Substitutions in a nanobody modelled against a Bermanella Hpt domain protein

Target, Hpt domain protein from Bermanella: MSSIDQHQMSELKEIMEDDFQDLIDTYLRDTERKLSDIQQALDAGDSQKVGELAHSLKGASANICALPLSELCATLERQGKSNDLQSSPQILQSIQTEYQSVKTALNQL

Starting nanobody, 120 residues: QVKLQQSGGGLVQPGGSLRLSCAASESTDGFVYMGWYRQAPGNQRELVATITSKGRTKYADSVKGRFTISRDNAKNTVYLQMNNLEPGDTAVYYCNLFAWSEDEGFQDYWGQGTQVTVSS

The two are predicted to dock like this:
């Protein structure tokens, strides 16, 4: 599965027209901020905050048609909600890797 | 959570008019666009009209010139004025809100659906 579903993205681009790049820039800026916040929450052991931030990224990624990234965020969300962060650093690393793929794909649109 | 409450709709003869309304239960500070989709039995949901936060409107070719989307920001409400209705406009109409917030990121909300029936 590609990092971005191009059929769904085509519809979004058609709706937004000239405003599409602003939408993309908002997503990228918001996501980078929240990835930093997730790392800080993990370092503090704050599982509730990890779950909340992951939930937000899950929704945002799904709505920008980045479904593989959204699924990784769902995994981190579940770990935060179950107060079990043992494998969360590895999931966050996977999220950051997939985010770079998404970022590259979005910048080539 | 934001909820979208739709109203309007109903039965109308060909050539008639209806106005659909969709009110958000609370302000969405960063709405990106609102819109209307419709779904007839056996068909996929199709885009009818959208309005972006900057006021840009788009319409499906099949409704252009007959339907008008507008928004009342103070009431968090979007409207679809449907004129010169045709039997092919018969469908369930769904309101859609696509929004962004710092707390929740991008969010996609849908109304409950409103039946529009155009028949003689």
């Amino acid at each position: 599965m590609s990092s971005i579903d191009q059929h769904q993205m085509s519809e979004l681009k058609e709706i937004m027209e000239d405003d599409f790049q602003d939408l993309i820039d908002t997503y990228l800026r918001d996501t980078e901020r929240k990835l930093s916040d997730i790392q800080q929450a993990l370092d503090a052991g704050d599982s509730q905050k990890v779950g909340e931030l992951a939930h937000s990224l899950k929704g945002a990624s799904a709505n920008i048609c980045a479904l593989p990234l959204s699924e990784l965020c769902a995994t981190l969300e579940r770990q935060g909600k179950s107060n079990d962060l043992q494998s969360s650093p590895q999931i966050l690393q996977s999220i950051q890797t997939e985010y770079q793929s998404v970022k590259t794909a979005l910048n080539q649109l | 959570q934001v909820k979208l409450q739709q109203s309007g709709g109903g039965l109308v003869q060909p050539g008639g008019s209806l106005r659909l309304s969709c009110a958000a239960s609370e302000s969405t500070d960063g709405f990106v666009y609102m819109g209307w989709y419709r779904q007839a039995p056996g068909n996929q949901r199709e885009l009818v009209a959208t309005i972006t936060s900057k006021g840009r409107t788009k319409y499906a070719d099949s409704v252009k010139g007959r339907f008008t989307i507008s928004r009342d920001n103070a009431k968090n409400t979007v409207y679809l004025q449907m004129n010169n209705l045709e039997p092919g406009d018969t469908a369930v109409y769904y309101c859609n809100l696509f929004a962004w917030s710092e707390d929740e990121g991008f969010q996609d909300y849908w109304g409950q659906g409103t039946q529009v029936t155009v028949s003689s």

Hpt domains are small helical proteins that pass phosphoryl groups along bacterial signalling chains. The structures and binding changes described here are the output of a computational model; none of them has been observed in an experiment. Residues are numbered sequentially along each chain as shown, not by an antibody scheme.

The modelled site lies almost entirely on target helices. It combines nonpolar side chains (Leu12, Ile15, Met16, Leu23, Ala60) with acidic ones (Glu11, Glu14, Glu17, Asp19, Asp30), and Asn63 adds a polar point. In the starting nanobody, Val32 and Tyr33 of CDR1 cover Met16, Leu23 and Ile15. In CDR2, Lys54, Arg56 and Lys58 form salt bridges with target acids. In CDR3, Phe98, Trp100 and Phe106 pack along Leu23, Thr26, Tyr27, Asp30, Ala60 and Asn63. This nanobody is the first baseline.

The first mutant carries Trp100 to Thr in CDR3, and it is inferior by the score. In the baseline, Trp100 lies against Thr26 and Asp30 of the target. The model does not place the mutant with confidence, so no replacement contacts can be read. Threonine is much smaller and has no aromatic ring, and the likely cost is lost contact surface. The baseline is unchanged.

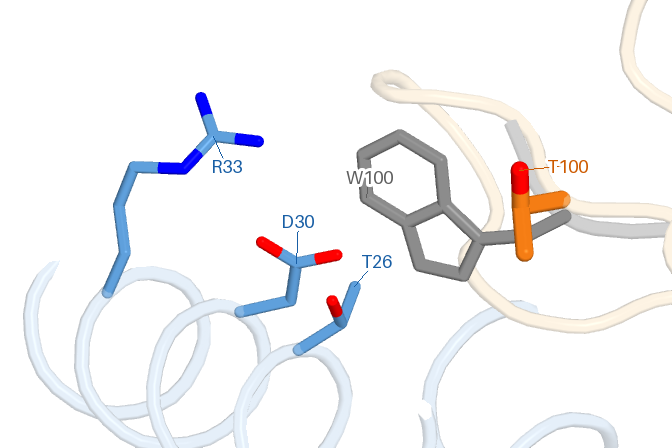
Trp100 to Thr in close-up, with the old side chain in gray, the new one in orange and target residues Thr26, Asp30 and Arg33 in blue. These views use one predicted model apiece and draw its polar contacts as dashes; the discussion ignores those that don't recur across predictions.

The next mutant, Asp103 to Thr, also in CDR3, is level with the baseline. Asp103 has only marginal contact with target residues Lys34 and Ser56, and Thr103 has the same. Removing a negative charge close to a lysine might be expected to matter, but the contact here is probably too slight for that. The baseline keeps Asp103.

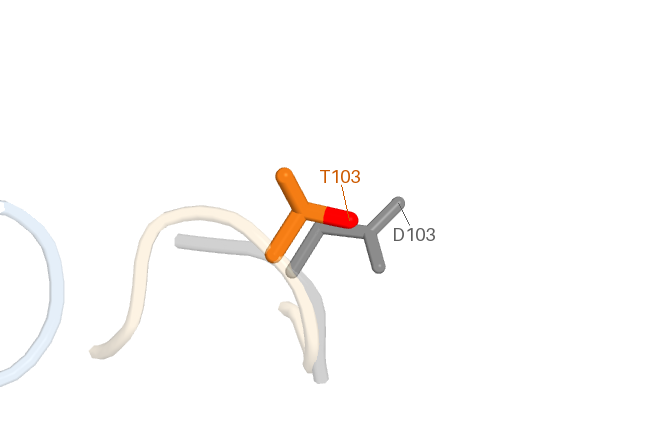
Asp103 to Thr in close-up, with no target residue near enough to be drawn.

Lys58 to Tyr, in CDR2, gives a mutant that is far superior by the score. Lys58 packs on Glu14 and Glu17 and forms a salt bridge with Glu17. Tyr58 gives up that charge pair, packs on Glu11, Glu14 and Ile15, and hydrogen-bonds to Glu11. Nearby, Tyr33 exchanges its packing on Ile15 for a hydrogen bond to Asn63, and Lys54 loses a salt bridge with Asp22. A plausible reason for the gain is that an aromatic ring with a polar hydroxyl suits a patch that is part nonpolar and part acidic. The substitution is carried forward, and Tyr58 belongs to the new baseline.

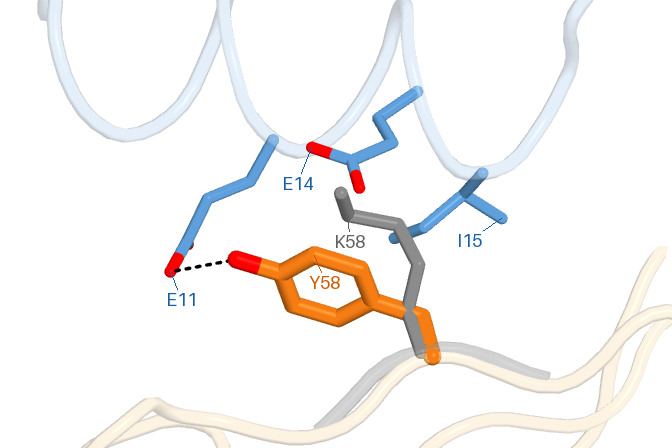
Lys58 to Tyr, the old binder laid onto the new pose, with target residues Glu11, Glu14 and Ile15.

For Phe106 to Lys in CDR3, predicted affinity is far lower. In the current baseline, Phe106 packs among Leu23, Thr26, Tyr27, Asp30 and Ala60 of the target, while its backbone hydrogen-bonds to Ser56. The mutant has no reliably modelled pose. Lysine could in principle pair with Asp30, but its charge is probably a poor fit for surroundings that are largely nonpolar. Phe106 stays.

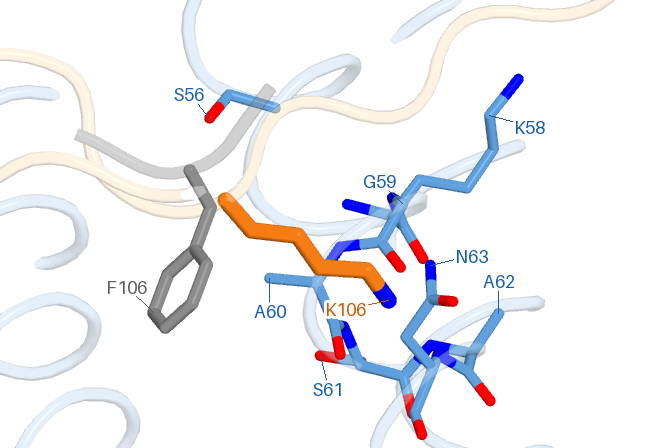
Phe106 to Lys, the mutant laid onto the earlier design's pose, with target residues including Ser56, Gly59, Ala60 and Asn63.

A mutant with Tyr58 to Ile is inferior by the score. Ile58 still packs on Glu11 and Ile15, but the contact with Glu14 and the hydrogen bond to Glu11 are gone. Isoleucine is nonpolar and cannot make a side-chain hydrogen bond, which probably accounts for part of the loss. Tyr58 is retained.

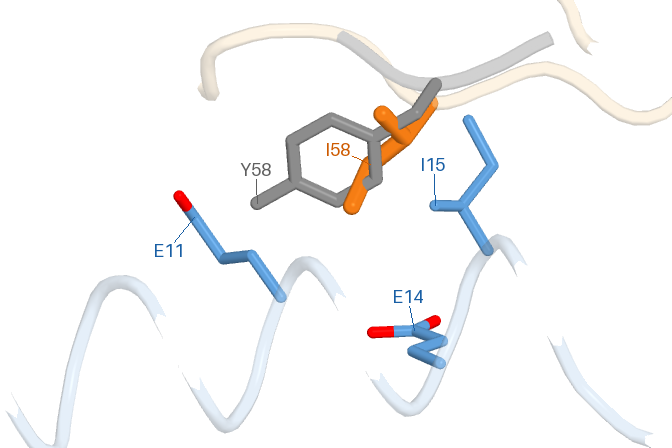
Tyr58 to Ile in close-up, with target residues Glu11, Glu14 and Ile15.

Asp108 to Asn, in CDR3, lowers predicted affinity. Asp108 packs on Gly59 and hydrogen-bonds to Asn63; Asn108 keeps the hydrogen bond but not the packing. The whole pose also shifts: Tyr33 loses its own hydrogen bond to Asn63, and Tyr58 loses its packing on Glu11. The substitution removes a negative charge at nearly constant size, so the charge may matter, although the contacts show no partner for it. Asp108 remains in the baseline.

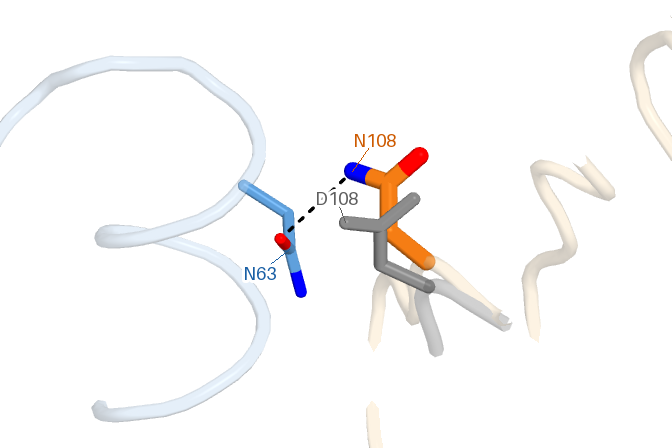
Asp108 to Asn, the old binder laid onto the new pose, with target residue Asn63.

At the same position, Asp108 to Tyr is likewise inferior by the score. Tyr108 packs on Asn63, but the hydrogen bond to Asn63 and the contact with Gly59 both disappear. Tyr33 again loses its hydrogen bond to Asn63, Phe98 loses its packing there, and Tyr37 gains a hydrogen bond to Glu11. The much bulkier tyrosine probably disturbs its neighbours. The baseline does not change.

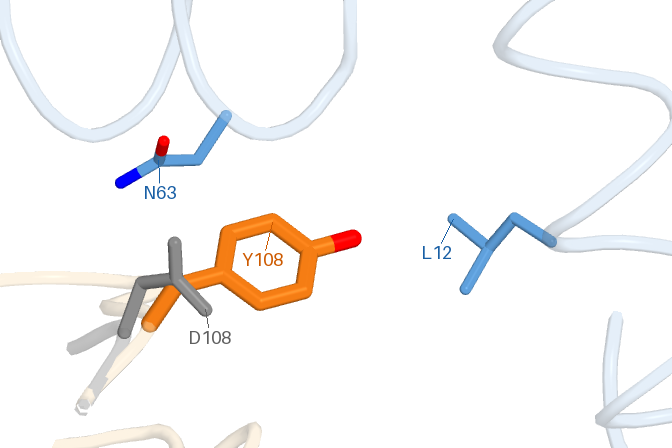
Asp108 to Tyr, the old binder laid onto the new pose, with target residues Leu12 and Asn63.

With Ser53 to Gly in CDR2, the mutant is superior by the score. Neither Ser53 nor Gly53 has a steady contact with the target, so the contacts do not explain the gain. Glycine has no side chain and allows a more flexible backbone, but whether that matters here is open. Gly53 joins Tyr58 in the new baseline.

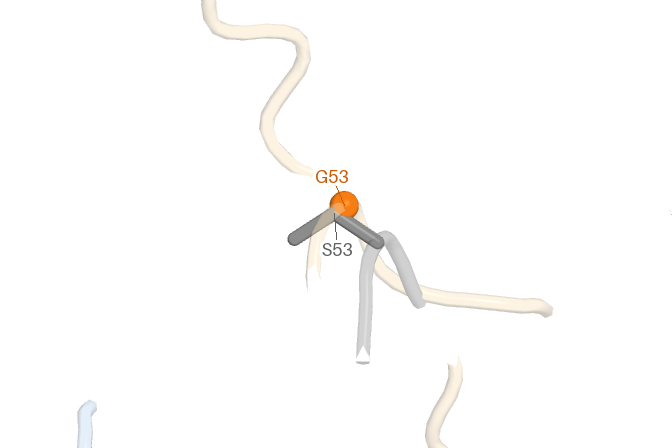
Ser53 to Gly in close-up, with no target residue near enough to be drawn.

Phe106 to Leu gives a mutant with lower predicted affinity. Leu106 packs on Leu23, Ala60 and Asn63, but it no longer reaches Thr26, Tyr27 or Asp30, and its backbone hydrogen bond moves from Ser56 to Asn63. The pose shifts, and Asp108 loses its packing on Gly59. Leucine is nonpolar like phenylalanine but smaller and not aromatic, so it probably fills the site less well. Phe106 stays in place.

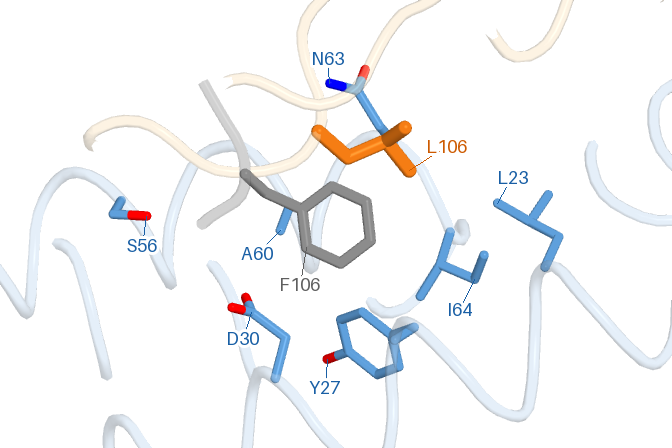
Phe106 to Leu in close-up, with target residues including Leu23, Tyr27, Asp30, Ser56, Ala60 and Asn63.

The CDR1 substitution Tyr33 to Thr makes the mutant far inferior by the score. Tyr33 packs on Met16 and hydrogen-bonds to Asn63. Thr33 has only faint contact with Ile15 and Met16, and the hydrogen bond is absent. The short side chain probably cannot replace the ring's reach across the site. Tyr33 is kept.

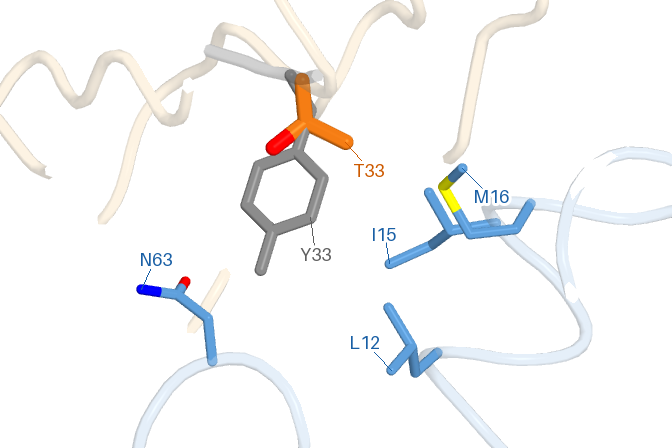
Tyr33 to Thr in close-up, with target residues Leu12, Ile15, Met16 and Asn63.

When Tyr58 changes to Val, predicted affinity is far lower. In this baseline, Tyr58 packs on Glu11, Glu14 and Ile15; Val58 keeps Glu14 and Ile15 but loses Glu11. Valine is small and nonpolar, so it offers less surface and no side-chain hydrogen bonding. The baseline retains Tyr58.

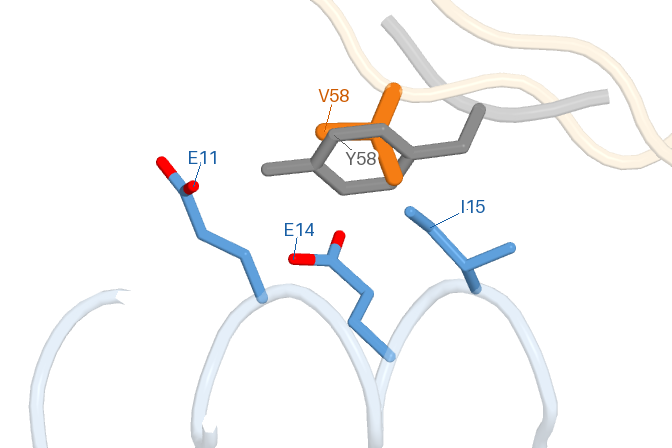
Tyr58 to Val in close-up, with target residues Glu11, Glu14 and Ile15.

Trp100 to Tyr yields a mutant that is superior by the score. Both side chains pack on Thr26 and Asp30, so the listed contacts do not distinguish them. Tyrosine is still aromatic but smaller, and its hydroxyl may be more at ease beside polar target residues. The substitution is carried forward, and the baseline now has Tyr58, Gly53 and Tyr100.

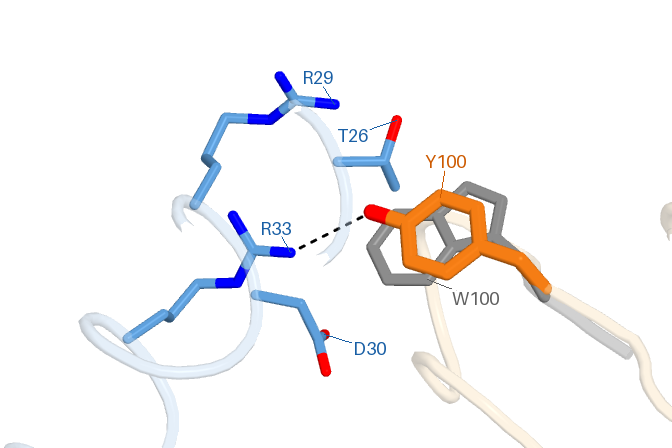
Trp100 to Tyr in close-up, with target residues Thr26, Arg29, Asp30 and Arg33.

Phe98 to Val, in CDR3, leaves the mutant far inferior by the score. Phe98 packs on Ala60 and Asn63, whereas the model gives no trustworthy placement for the valine version. Valine is also nonpolar, so the loss probably comes from its smaller size and missing ring. Phe98 stays.

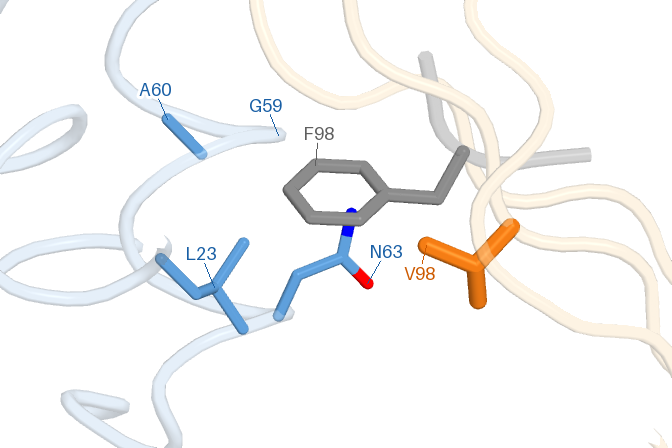
Phe98 to Val in close-up, with target residues Leu23, Gly59, Ala60 and Asn63.

Phe106 to Gly sharply lowers predicted affinity. Without a side chain, Gly106 is left with marginal contact to Ser56 and Ala60. Tyr100 gains packing on Tyr27 and a hydrogen bond to Asp30, but Arg56 loses both its hydrogen bond to the backbone of Met16 and its salt bridge with Asp19. The missing phenylalanine surface is the probable main cost. The baseline is unaltered.

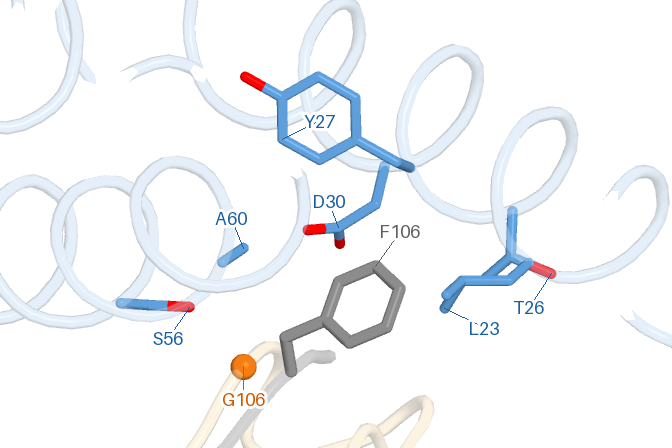
Phe106 to Gly in close-up, with target residues including Leu23, Thr26, Tyr27, Asp30, Ser56 and Ala60.

Tyr58 to Lys, which restores the starting residue in the improved background, is inferior by the score. Lys58 packs on Glu14, Ile15 and Glu17 and regains the salt bridge with Glu17. The pose shifts, however: Tyr58's contact with Glu11 is gone, as is Tyr33's hydrogen bond to Asn63. One charge pair apparently does not make up for the aromatic side chain. Tyr58 remains.

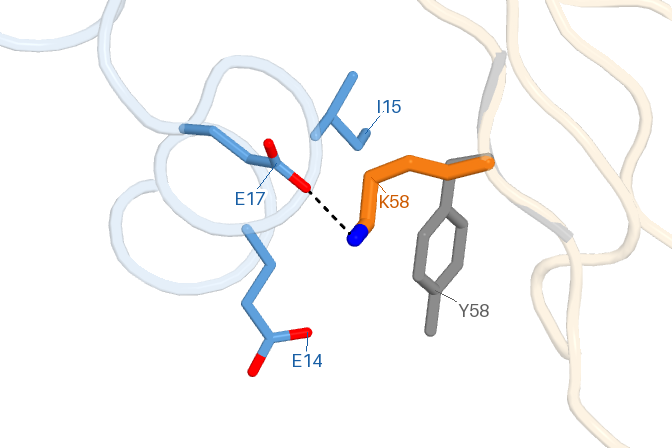
Tyr58 to Lys, the old binder laid onto the new pose, with target residues Glu14, Ile15 and Glu17.

Asp108 to Asn, now tested in the background with Gly53 and Tyr100, is far inferior by the score. As before, Asn108 keeps the hydrogen bond to Asn63 and loses the packing on Gly59. Tyr33 loses its contacts with Met16 and Asn63, while Tyr58 drops Glu11 and gains a hydrogen bond to Glu14. Loss of the negative charge may again contribute, but the contacts do not settle it. Asp108 is kept.

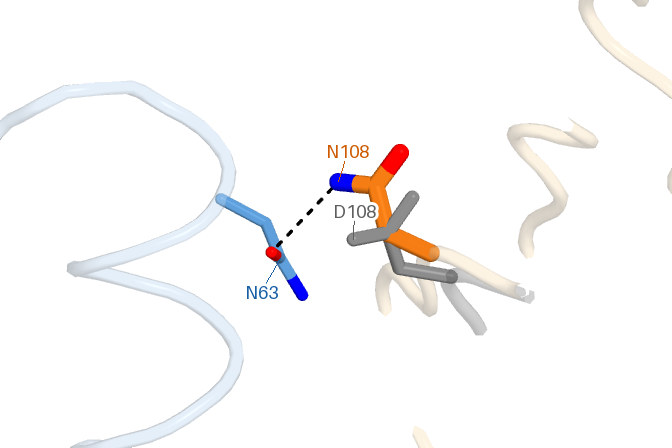
Asp108 to Asn in the later baseline, the old binder laid onto the new pose, with target residue Asn63.

Phe106 to Gln produces a mutant with far lower predicted affinity. The model finds no dependable pose for it, so its contacts cannot be compared with those of Phe106. Glutamine is polar and lacks a ring, and probably suits this largely nonpolar region poorly. The baseline stands.

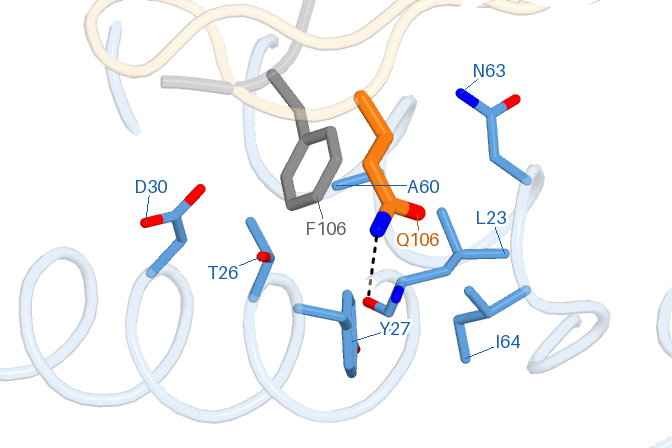
Phe106 to Gln in close-up, with target residues including Leu23, Thr26, Tyr27, Asp30, Ala60 and Asn63.

The best design is therefore the starting nanobody with Lys58 to Tyr, Ser53 to Gly and Trp100 to Tyr. It is far superior to the start by the score, and its interface is modelled with confidence.

Final nanobody: QVKLQQSGGGLVQPGGSLRLSCAASESTDGFVYMGWYRQAPGNQRELVATITGKGRTYYADSVKGRFTISRDNAKNTVYLQMNNLEPGDTAVYYCNLFAYSEDEGFQDYWGQGTQVTVSS

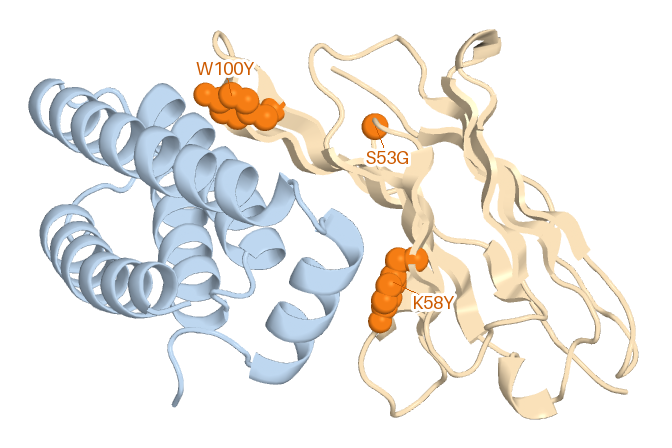
The whole final complex, with the target in pale blue, the binder in pale orange and the side chains that differ from the start as orange spheres.

For this target, the predictions favor aromatic side chains at several points, backed by charge at the edges. Position 58 does best with tyrosine against Glu11, Glu14 and Ile15; isoleucine, valine and lysine all score lower. Position 106 calls for phenylalanine among Leu23, Thr26, Tyr27, Asp30 and Ala60, since leucine is worse and lysine, glycine and glutamine are much worse. Phe98 and Tyr33 are also best left alone, though each is tested with only one small replacement. At position 100 an aromatic residue is favored beside Thr26 and Asp30, tyrosine over tryptophan, while threonine is worse. Asp108 should stay, because asparagine and tyrosine both lower the score, even where asparagine keeps the hydrogen bond to Asn63. Lys54 and Arg56 form salt bridges with Asp19, and Arg56 also with Glu17; neither is varied, but a positive charge suits these acids. Glycine at position 53 helps for reasons the contacts do not show, and position 103 appears tolerant of the one change tried. The main things to avoid are small, charged or polar replacements for Phe106, and small replacements for the other aromatic residues that touch the target.